Mutating a minibinder against a bacterial DUF488 protein

The target was a bacterial DUF488 domain-containing protein.

Target sequence: MMPIEIKRAYEPPSLSDGERVLVDRLWPRGLKKAGARIDVWLKDLAPSHELRRWFHDRPKYFAVFRKRYLNEIAGPAASQALEQLYEIARNNQTVTLVYAAKDEAHNNAVVLRDLLQGMRKPPSSSGPGRVAAARARARMPRG

Starting minibinder sequence: SKEEKIKKNIKNFFEKVKKAETKEEFYKAMKEFINKMDEDDIDIVIEAIYLAWMEFKELMKEKQ

Predicted starting complex, target first:
Amino acid sequence: MMPIEIKRAYEPPSLSDGERVLVDRLWPRGLKKAGARIDVWLKDLAPSHELRRWFHDRPKYFAVFRKRYLNEIAGPAASQALEQLYEIARNNQTVTLVYAAKDEAHNNAVVLRDLLQGMRKPPSSSGPGRVAAARARARMPRG
Amino acid sequence: SKEEKIKKNIKNFFEKVKKAETKEEFYKAMKEFINKMDEDDIDIVIEAIYLAWMEFKELMKEKQ
């Protein structure tokens, strides 16, 4: 099972990228559509202008950015794009999320990759996840 | 304790997901859950959202 990948839009596409999904609101500046090999553009999953502006040059606040961004994509504006992203990840062996940001470690594609990894993650070698364990205990029959 | 609060939040979230009859109700439950969780517990939030989406898609198929 292959992981979900992320890759800057300005790096050359590779066949090993599989399904290439652009997750920015705007087309990357200076990138020709011919040759970019973007298979799907999910602009409604991009952070709001306000959140992106607030987070600009603030990598130490990435944990706060993650929470606020998840809150935005849980809204109705992103709902169709989120469903489409899950279906793409379910139906393709390799998916690469494409983004323009220079900070490769602190951007929305990182958050989306983490969100999708549960679908492709092999069973935990350290035991069940905390959510799965909490749900299982809540459903146990009375002894 | 913090651990008991997290477990309660997870339980309440999935109870609301099971009751959700529309996408709007599902997304409202997601927003409420995300807002209750500490940003240091985001790995838990990510796991829960994935599992909830899978459960909700199955529930919507059964209602057709």

All the structures and outcomes described here were predicted by computation, and none was measured in an experiment.

The first design, M37→Q, greatly improved predicted binding. Position 37 sat in the loop between the binder's second and third helices, where its backbone hydrogen bonded to target K67 with either side chain, so the local contacts did not explain the gain. The binder did settle differently: its K31 drew closer to target N71 and A74, while its E3 lost a salt bridge to target R130. This design became the parent, the sequence on which the next mutation was made.

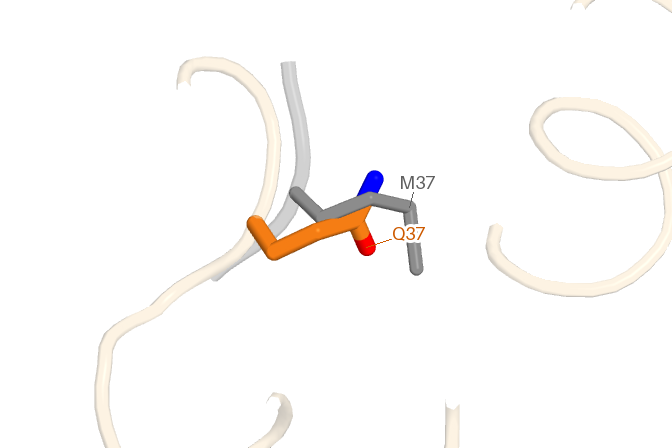
M37→Q, with the old side chain in gray and the new one in orange; target residues are blue in the close-ups, though none is near enough to appear here. Here and below, any dashes link polar atoms that lie close in one sampled model; the description keeps to bonds found in a majority of the models.

E47→D, in the third helix, was predicted to be beneficial. The glutamate had only grazed target G118 and R120. With the binder repositioned, the shorter aspartate formed salt bridges with target K121 and R139 and rested against R135. Both side chains are negative, so the benefit probably came from placing that charge better among the target's basic residues. D47 joined Q37 in the parent.

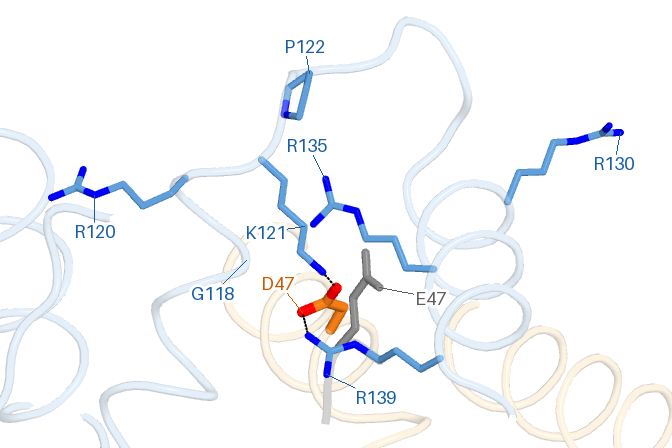
E47→D, with target residues including G118, R120, K121, R135 and R139.

I46→N reduced predicted binding and was not kept. This third-helix isoleucine had lain against target D114 and L115. Asparagine kept those neighbors and added a hydrogen bond to the D114 backbone, while binder I34 lost touch with target K67. A polar group has to give up water to enter an interface, and the new bond may not have repaid that cost.

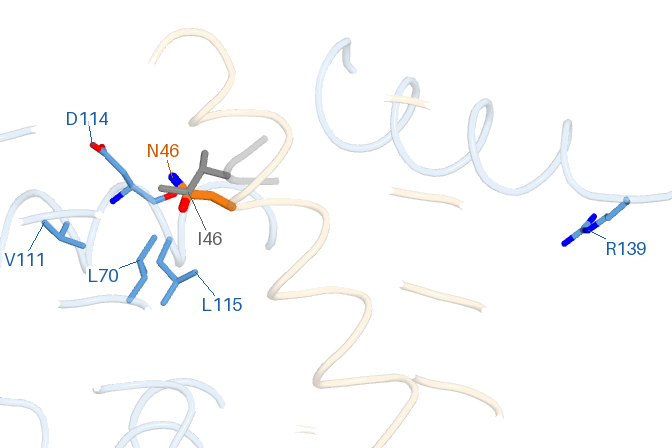
I46→N among target L70, V111, D114, L115 and R139.

The E55→M design was expected to be a weaker binder than the parent. Glutamate, far along the third helix, had touched target P128, whereas methionine found no lasting partner. The binder also moved, separating its W53 from target A74. A more hydrophobic side chain apparently offered little without a surface to settle on.

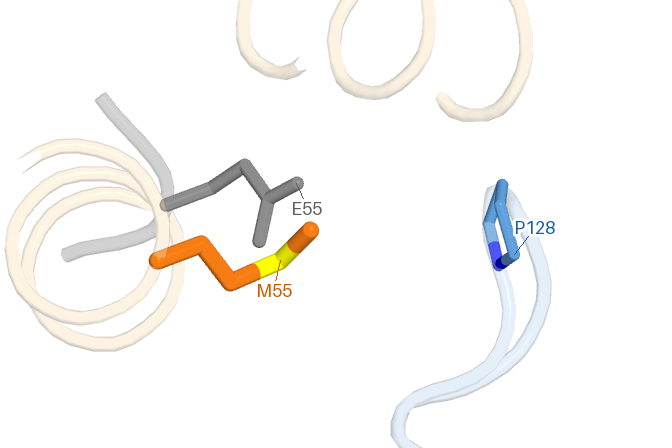
E55→M beside target P128.

Y27→F, in the second helix, was computed to be strongly unfavorable. Tyrosine had covered target A74, G75, P76 and S79 and hydrogen bonded to S79. Phenylalanine, lacking the hydroxyl, lost that bond and touched only A74 and S79. In the altered arrangement, binder K31 also lost its hydrogen bonds to target N71 and A74. The tyrosine hydroxyl may therefore have helped position this whole stretch of helix, and the parent retained it.

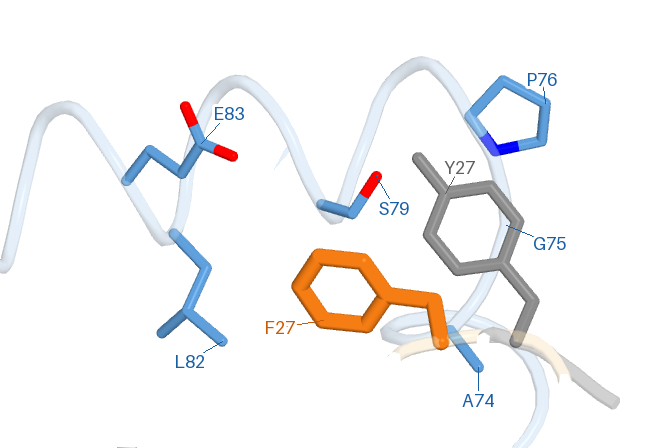
Y27→F with target A74, G75, P76, S79, L82 and E83.

Predicted binding fell sharply with I46→D. In place of isoleucine's packing against target D114 and L115, aspartate made a salt bridge to target R66 but also sat close to the negative D114. Like asparagine, it probably paid for putting a polar group in a spot suited to a hydrophobic one, and charge repulsion could explain why the penalty was larger.

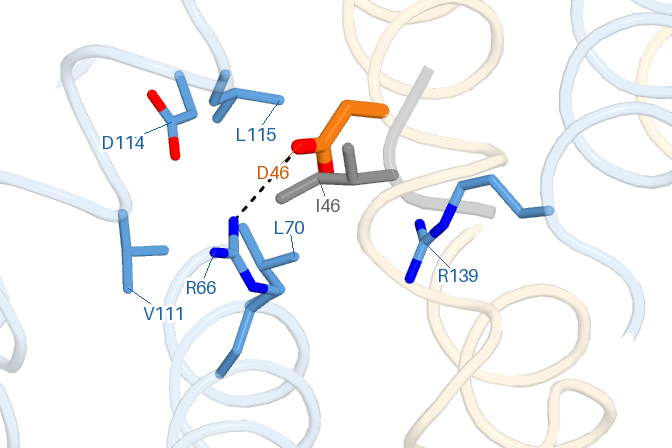
I46→D, with target residues including R66, D114 and L115.

K31→E, a charge reversal in the second helix, was predicted to be highly deleterious. Lysine had lain along target N71 and A74, hydrogen bonding to their backbones and to the N71 side chain. Glutamate scarcely reached N71, and the binder shifted, drawing its Y27 away from target A74. A likely reason is that lysine can donate hydrogen bonds to carbonyl oxygens, which a charged glutamate cannot do.

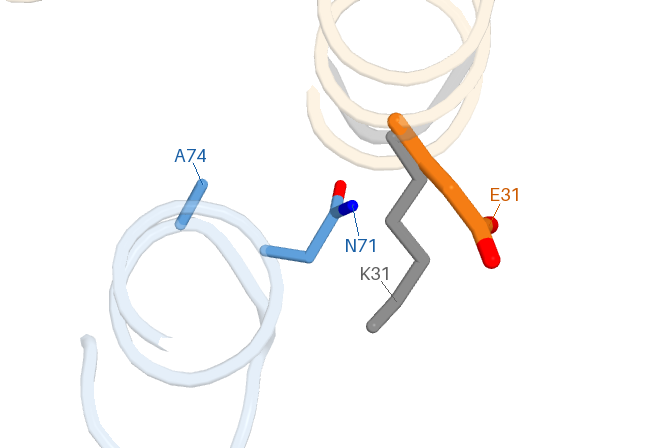
K31→E next to target N71 and A74.

The opposite reversal in the third helix, D47→K, gave what was expected to be a much weaker binder. The salt bridges to target K121 and R139 disappeared, along with the contact to R135, and lysine touched only target G118 in a rearranged complex. This supported the idea that the target's basic patch called for a negative partner.

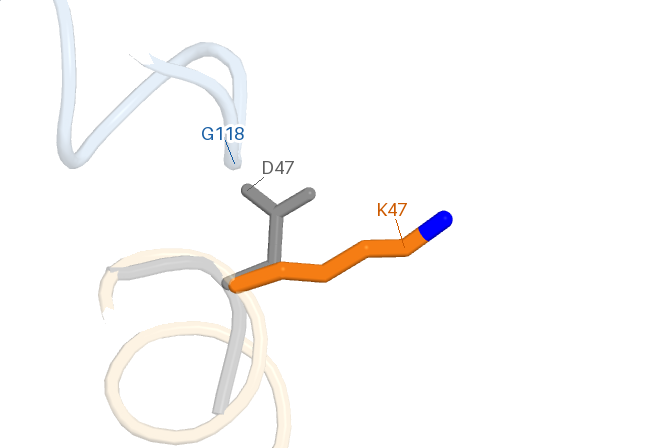
D47→K near target G118, with the parent binder superimposed on the new pose.

I42→W, early in the third helix, greatly reduced predicted binding. Tryptophan kept isoleucine's contacts with target R66 and K67 and reached L70 as well. However, the binder changed position, its K31 losing the hydrogen bond to target A74 and its I34 leaving target K67. Making room for the large ring seems to have cost more along the second helix than it gained locally.

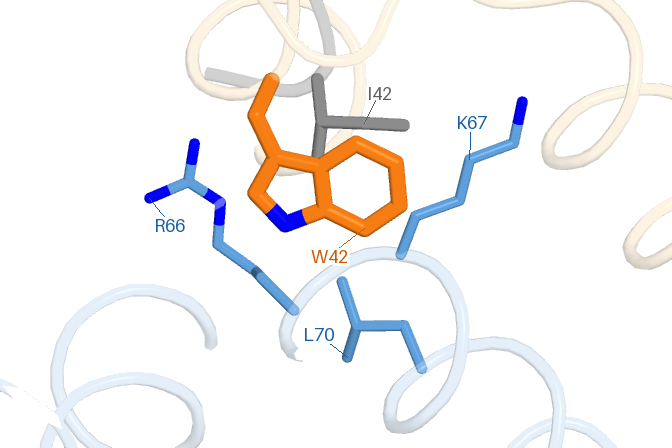
I42→W with target R66, K67 and L70.

E3→D, near the start of the first helix, was computed to be unfavorable. Glutamate had leaned on target R137 and M140 and formed a salt bridge with R137. Aspartate held no consistent contact, and the binder sat differently. The same shortening had helped at position 47, but here it probably left the charge out of reach of its partner.

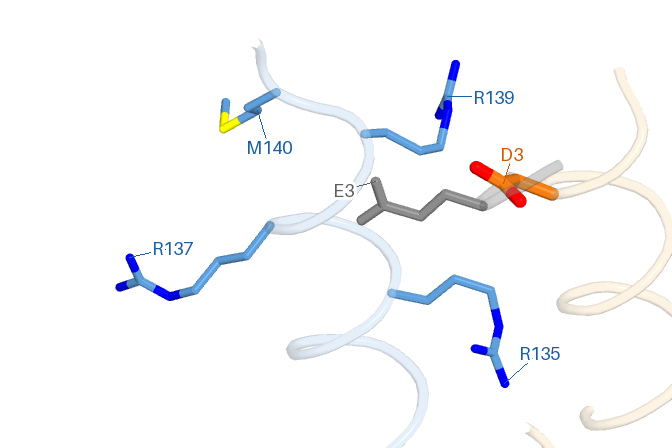
E3→D with target R135, R137, R139 and M140.

D43→E left predicted binding essentially unchanged. This third-helix position kept the hydrogen bond from its backbone to target R139, and the longer side chain added a salt bridge to target R66. Binder I6 also met target M140. The extra contacts brought no clear benefit, perhaps because salt bridges compete with water and restrict flexible side chains. The parent kept D43.

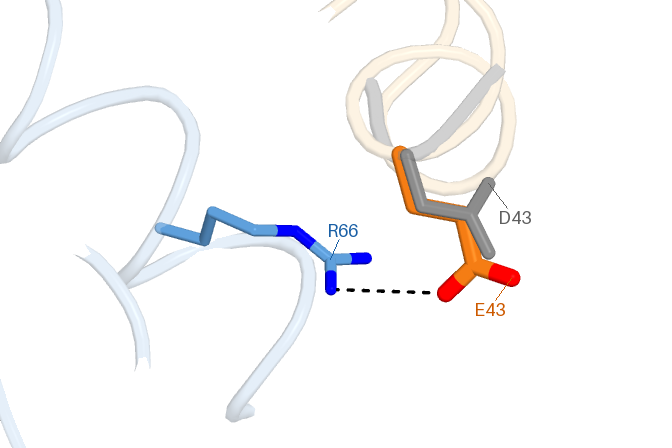
D43→E beside target R66.

I42→V was predicted to be deleterious. Valine, one carbon smaller, still touched target R66 and K67, but binder I34 parted from target K67, and binder W53 from target I73 and A74. The contacts did not show how so small a change spread that far. Taken with the tryptophan result, it suggested that isoleucine was about the size this site could best accommodate.

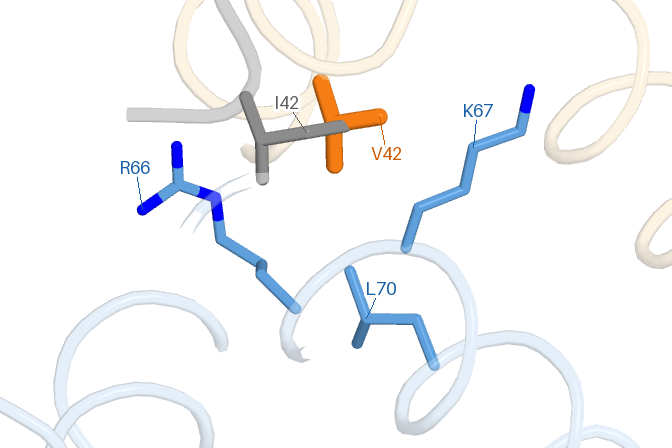
I42→V with target R66, K67 and L70.

With K7→G, in the first helix, predicted binding dropped steeply. Lysine had sat near target R137, a like charge, while glycine only brushed target A134 and A138. As the binder moved, its F14 traded target P128 for V131 and R135, and its K31 lost the bond to target A74. Glycine tends to destabilize helices, which may have outweighed any relief from repulsion.

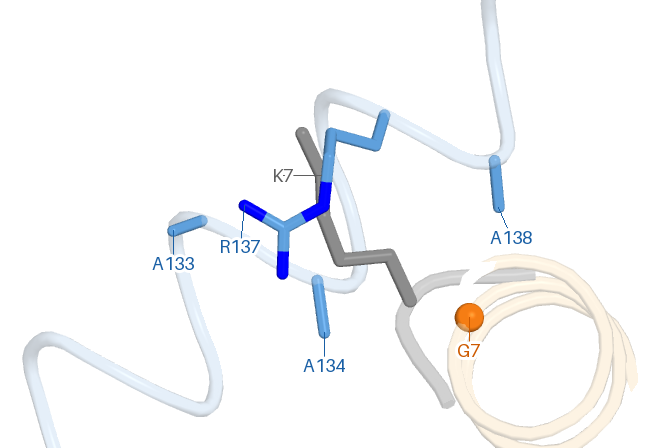
K7→G with target A133, A134, R137 and A138.

One helical turn along, I10→M was expected to make a weaker binder. Isoleucine had rested on target A132 and A133, and methionine met A134 instead. The accompanying movement took binder F14 off target P128 and broke the hydrogen bond from binder Y27 to target S79. A compact, branched side chain may have fitted this alanine-rich surface better than a long, flexible one.

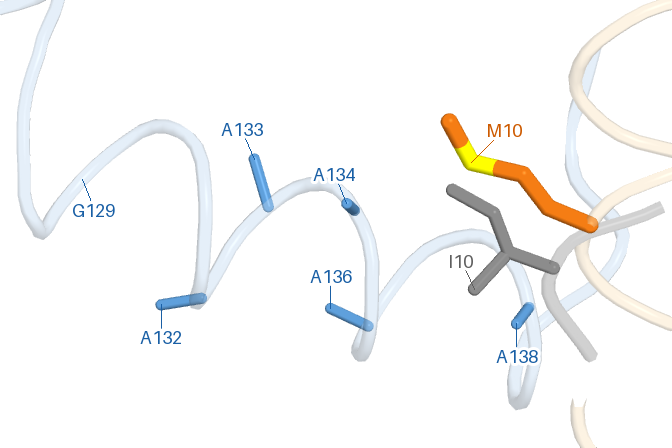
I10→M, with target residues including A132, A133 and A134.

W53→L, in the third helix, reduced predicted binding. Tryptophan had spanned target I73, A74, S79 and L82, of which leucine reached only A74. Nearby, binder Y27 lost its packing against target S79, and binder K31 lost its hydrogen bonds to target N71. Hydrophobicity alone appeared insufficient without the broad shape of the indole ring.

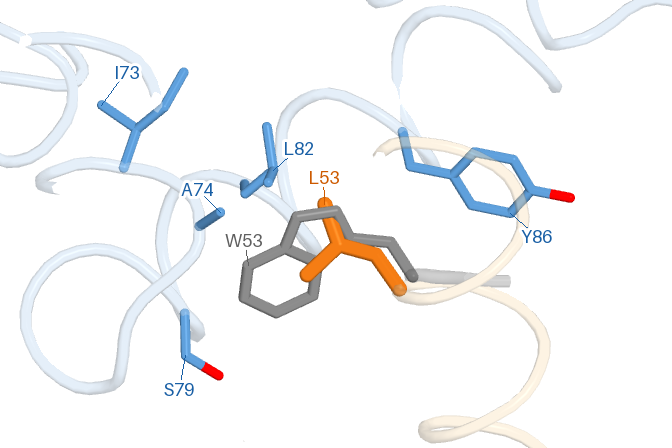
W53→L with target I73, A74, S79, L82 and Y86.

K31→W was computed to be very unfavorable. The ring still lay against target N71 but reproduced none of lysine's hydrogen bonds to N71 and A74. The binder shifted, and its Y27 lost both the contact with target P76 and the bond to S79. As with glutamate, the likely problem was the missing amino group, which lysine could present to several acceptors at once.

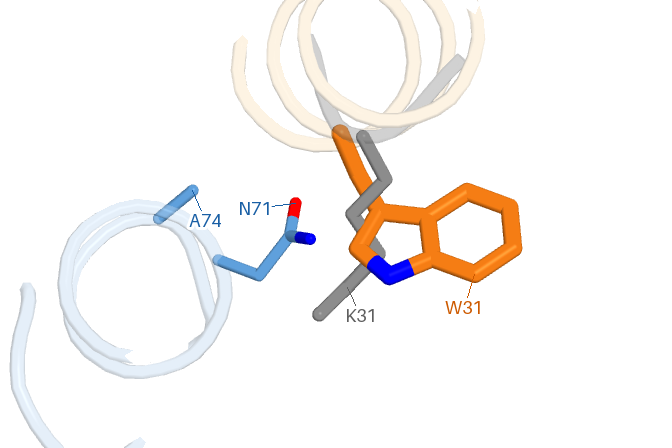
K31→W next to target N71 and A74.

The W53→Y design was expected to bind more weakly than the parent. Tyrosine stayed in touch with target L82 but left I73, A74 and S79 for E83 and Y86. The binder moved too, and its K31 let go of target N71. Neither leucine nor this smaller aromatic covered tryptophan's patch, and both disturbed K31, suggesting that W53 helped keep the second helix seated.

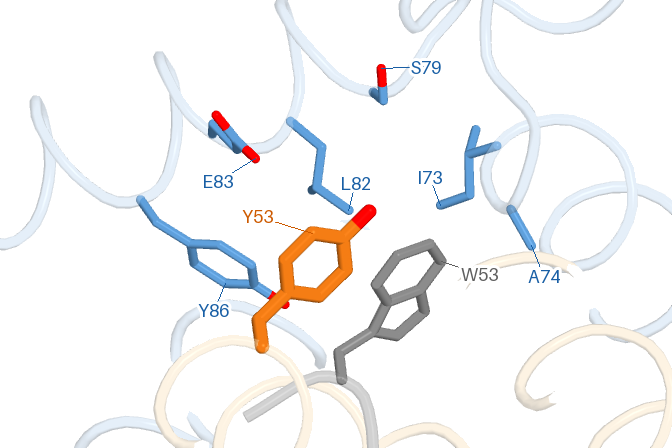
W53→Y with target I73, A74, S79, L82, E83 and Y86.

Y27→I was predicted to be severely deleterious. Isoleucine kept tyrosine's contacts with target G75 and P76 but lost A74 and S79. Binder K23 picked up a hydrogen bond to target S79, yet binder K31 lost its bonds to target N71 and A74, just as it had with phenylalanine. The site seemed to favor a ring carrying a hydroxyl, and the mutation was dropped.

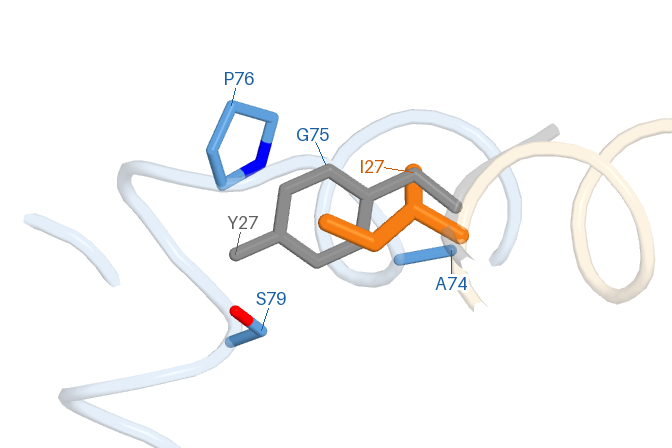
Y27→I with target A74, G75, P76 and S79.

The best design overall was M37→Q + E47→D. Its predicted binding was greatly improved over the start, and its interface was modelled with confidence.

Final sequence: SKEEKIKKNIKNFFEKVKKAETKEEFYKAMKEFINKQDEDDIDIVIDAIYLAWMEFKELMKEKQ

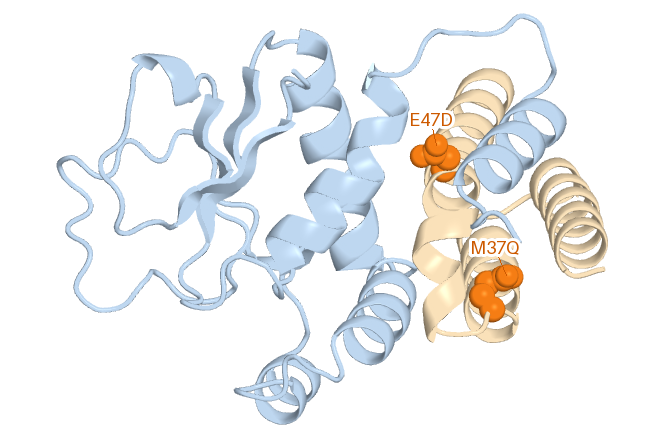
The final complex, with the target in pale blue, the binder in pale orange, and binder Q37 and D47 as orange spheres.

Against this target, the predictions favored a binder that held the stretch from target N71 to L82 with a particular group of side chains: tyrosine at binder position 27 to pack and hydrogen bond to target S79, lysine at 31 to bond to target N71 and A74, and tryptophan at 53 to span target I73 to L82. These appeared to work together, since every replacement at 27 or 53 also cost K31 hydrogen bonds. Facing the target's basic residues, the predictions favored acids of suitable length, with aspartate at binder position 47 for target K121 and R139, and glutamate at 3 for target R137.

Elsewhere on the binder, they preferred isoleucine at 10, 42 and 46 and glutamate over methionine at 55, and they accepted either acid at 43. Glutamine at loop position 37 was strongly favored over methionine, although its own contacts did not reveal why. The changes to avoid, by these predictions, were charge reversals at 31 or 47, polar or acidic residues at 46, bulky rings at 31 or 42, smaller side chains at 27, 42 or 53, and glycine at helical position 7. A new hydrogen bond or salt bridge was often not enough to improve predicted binding, especially when existing contacts along the second helix were lost with it.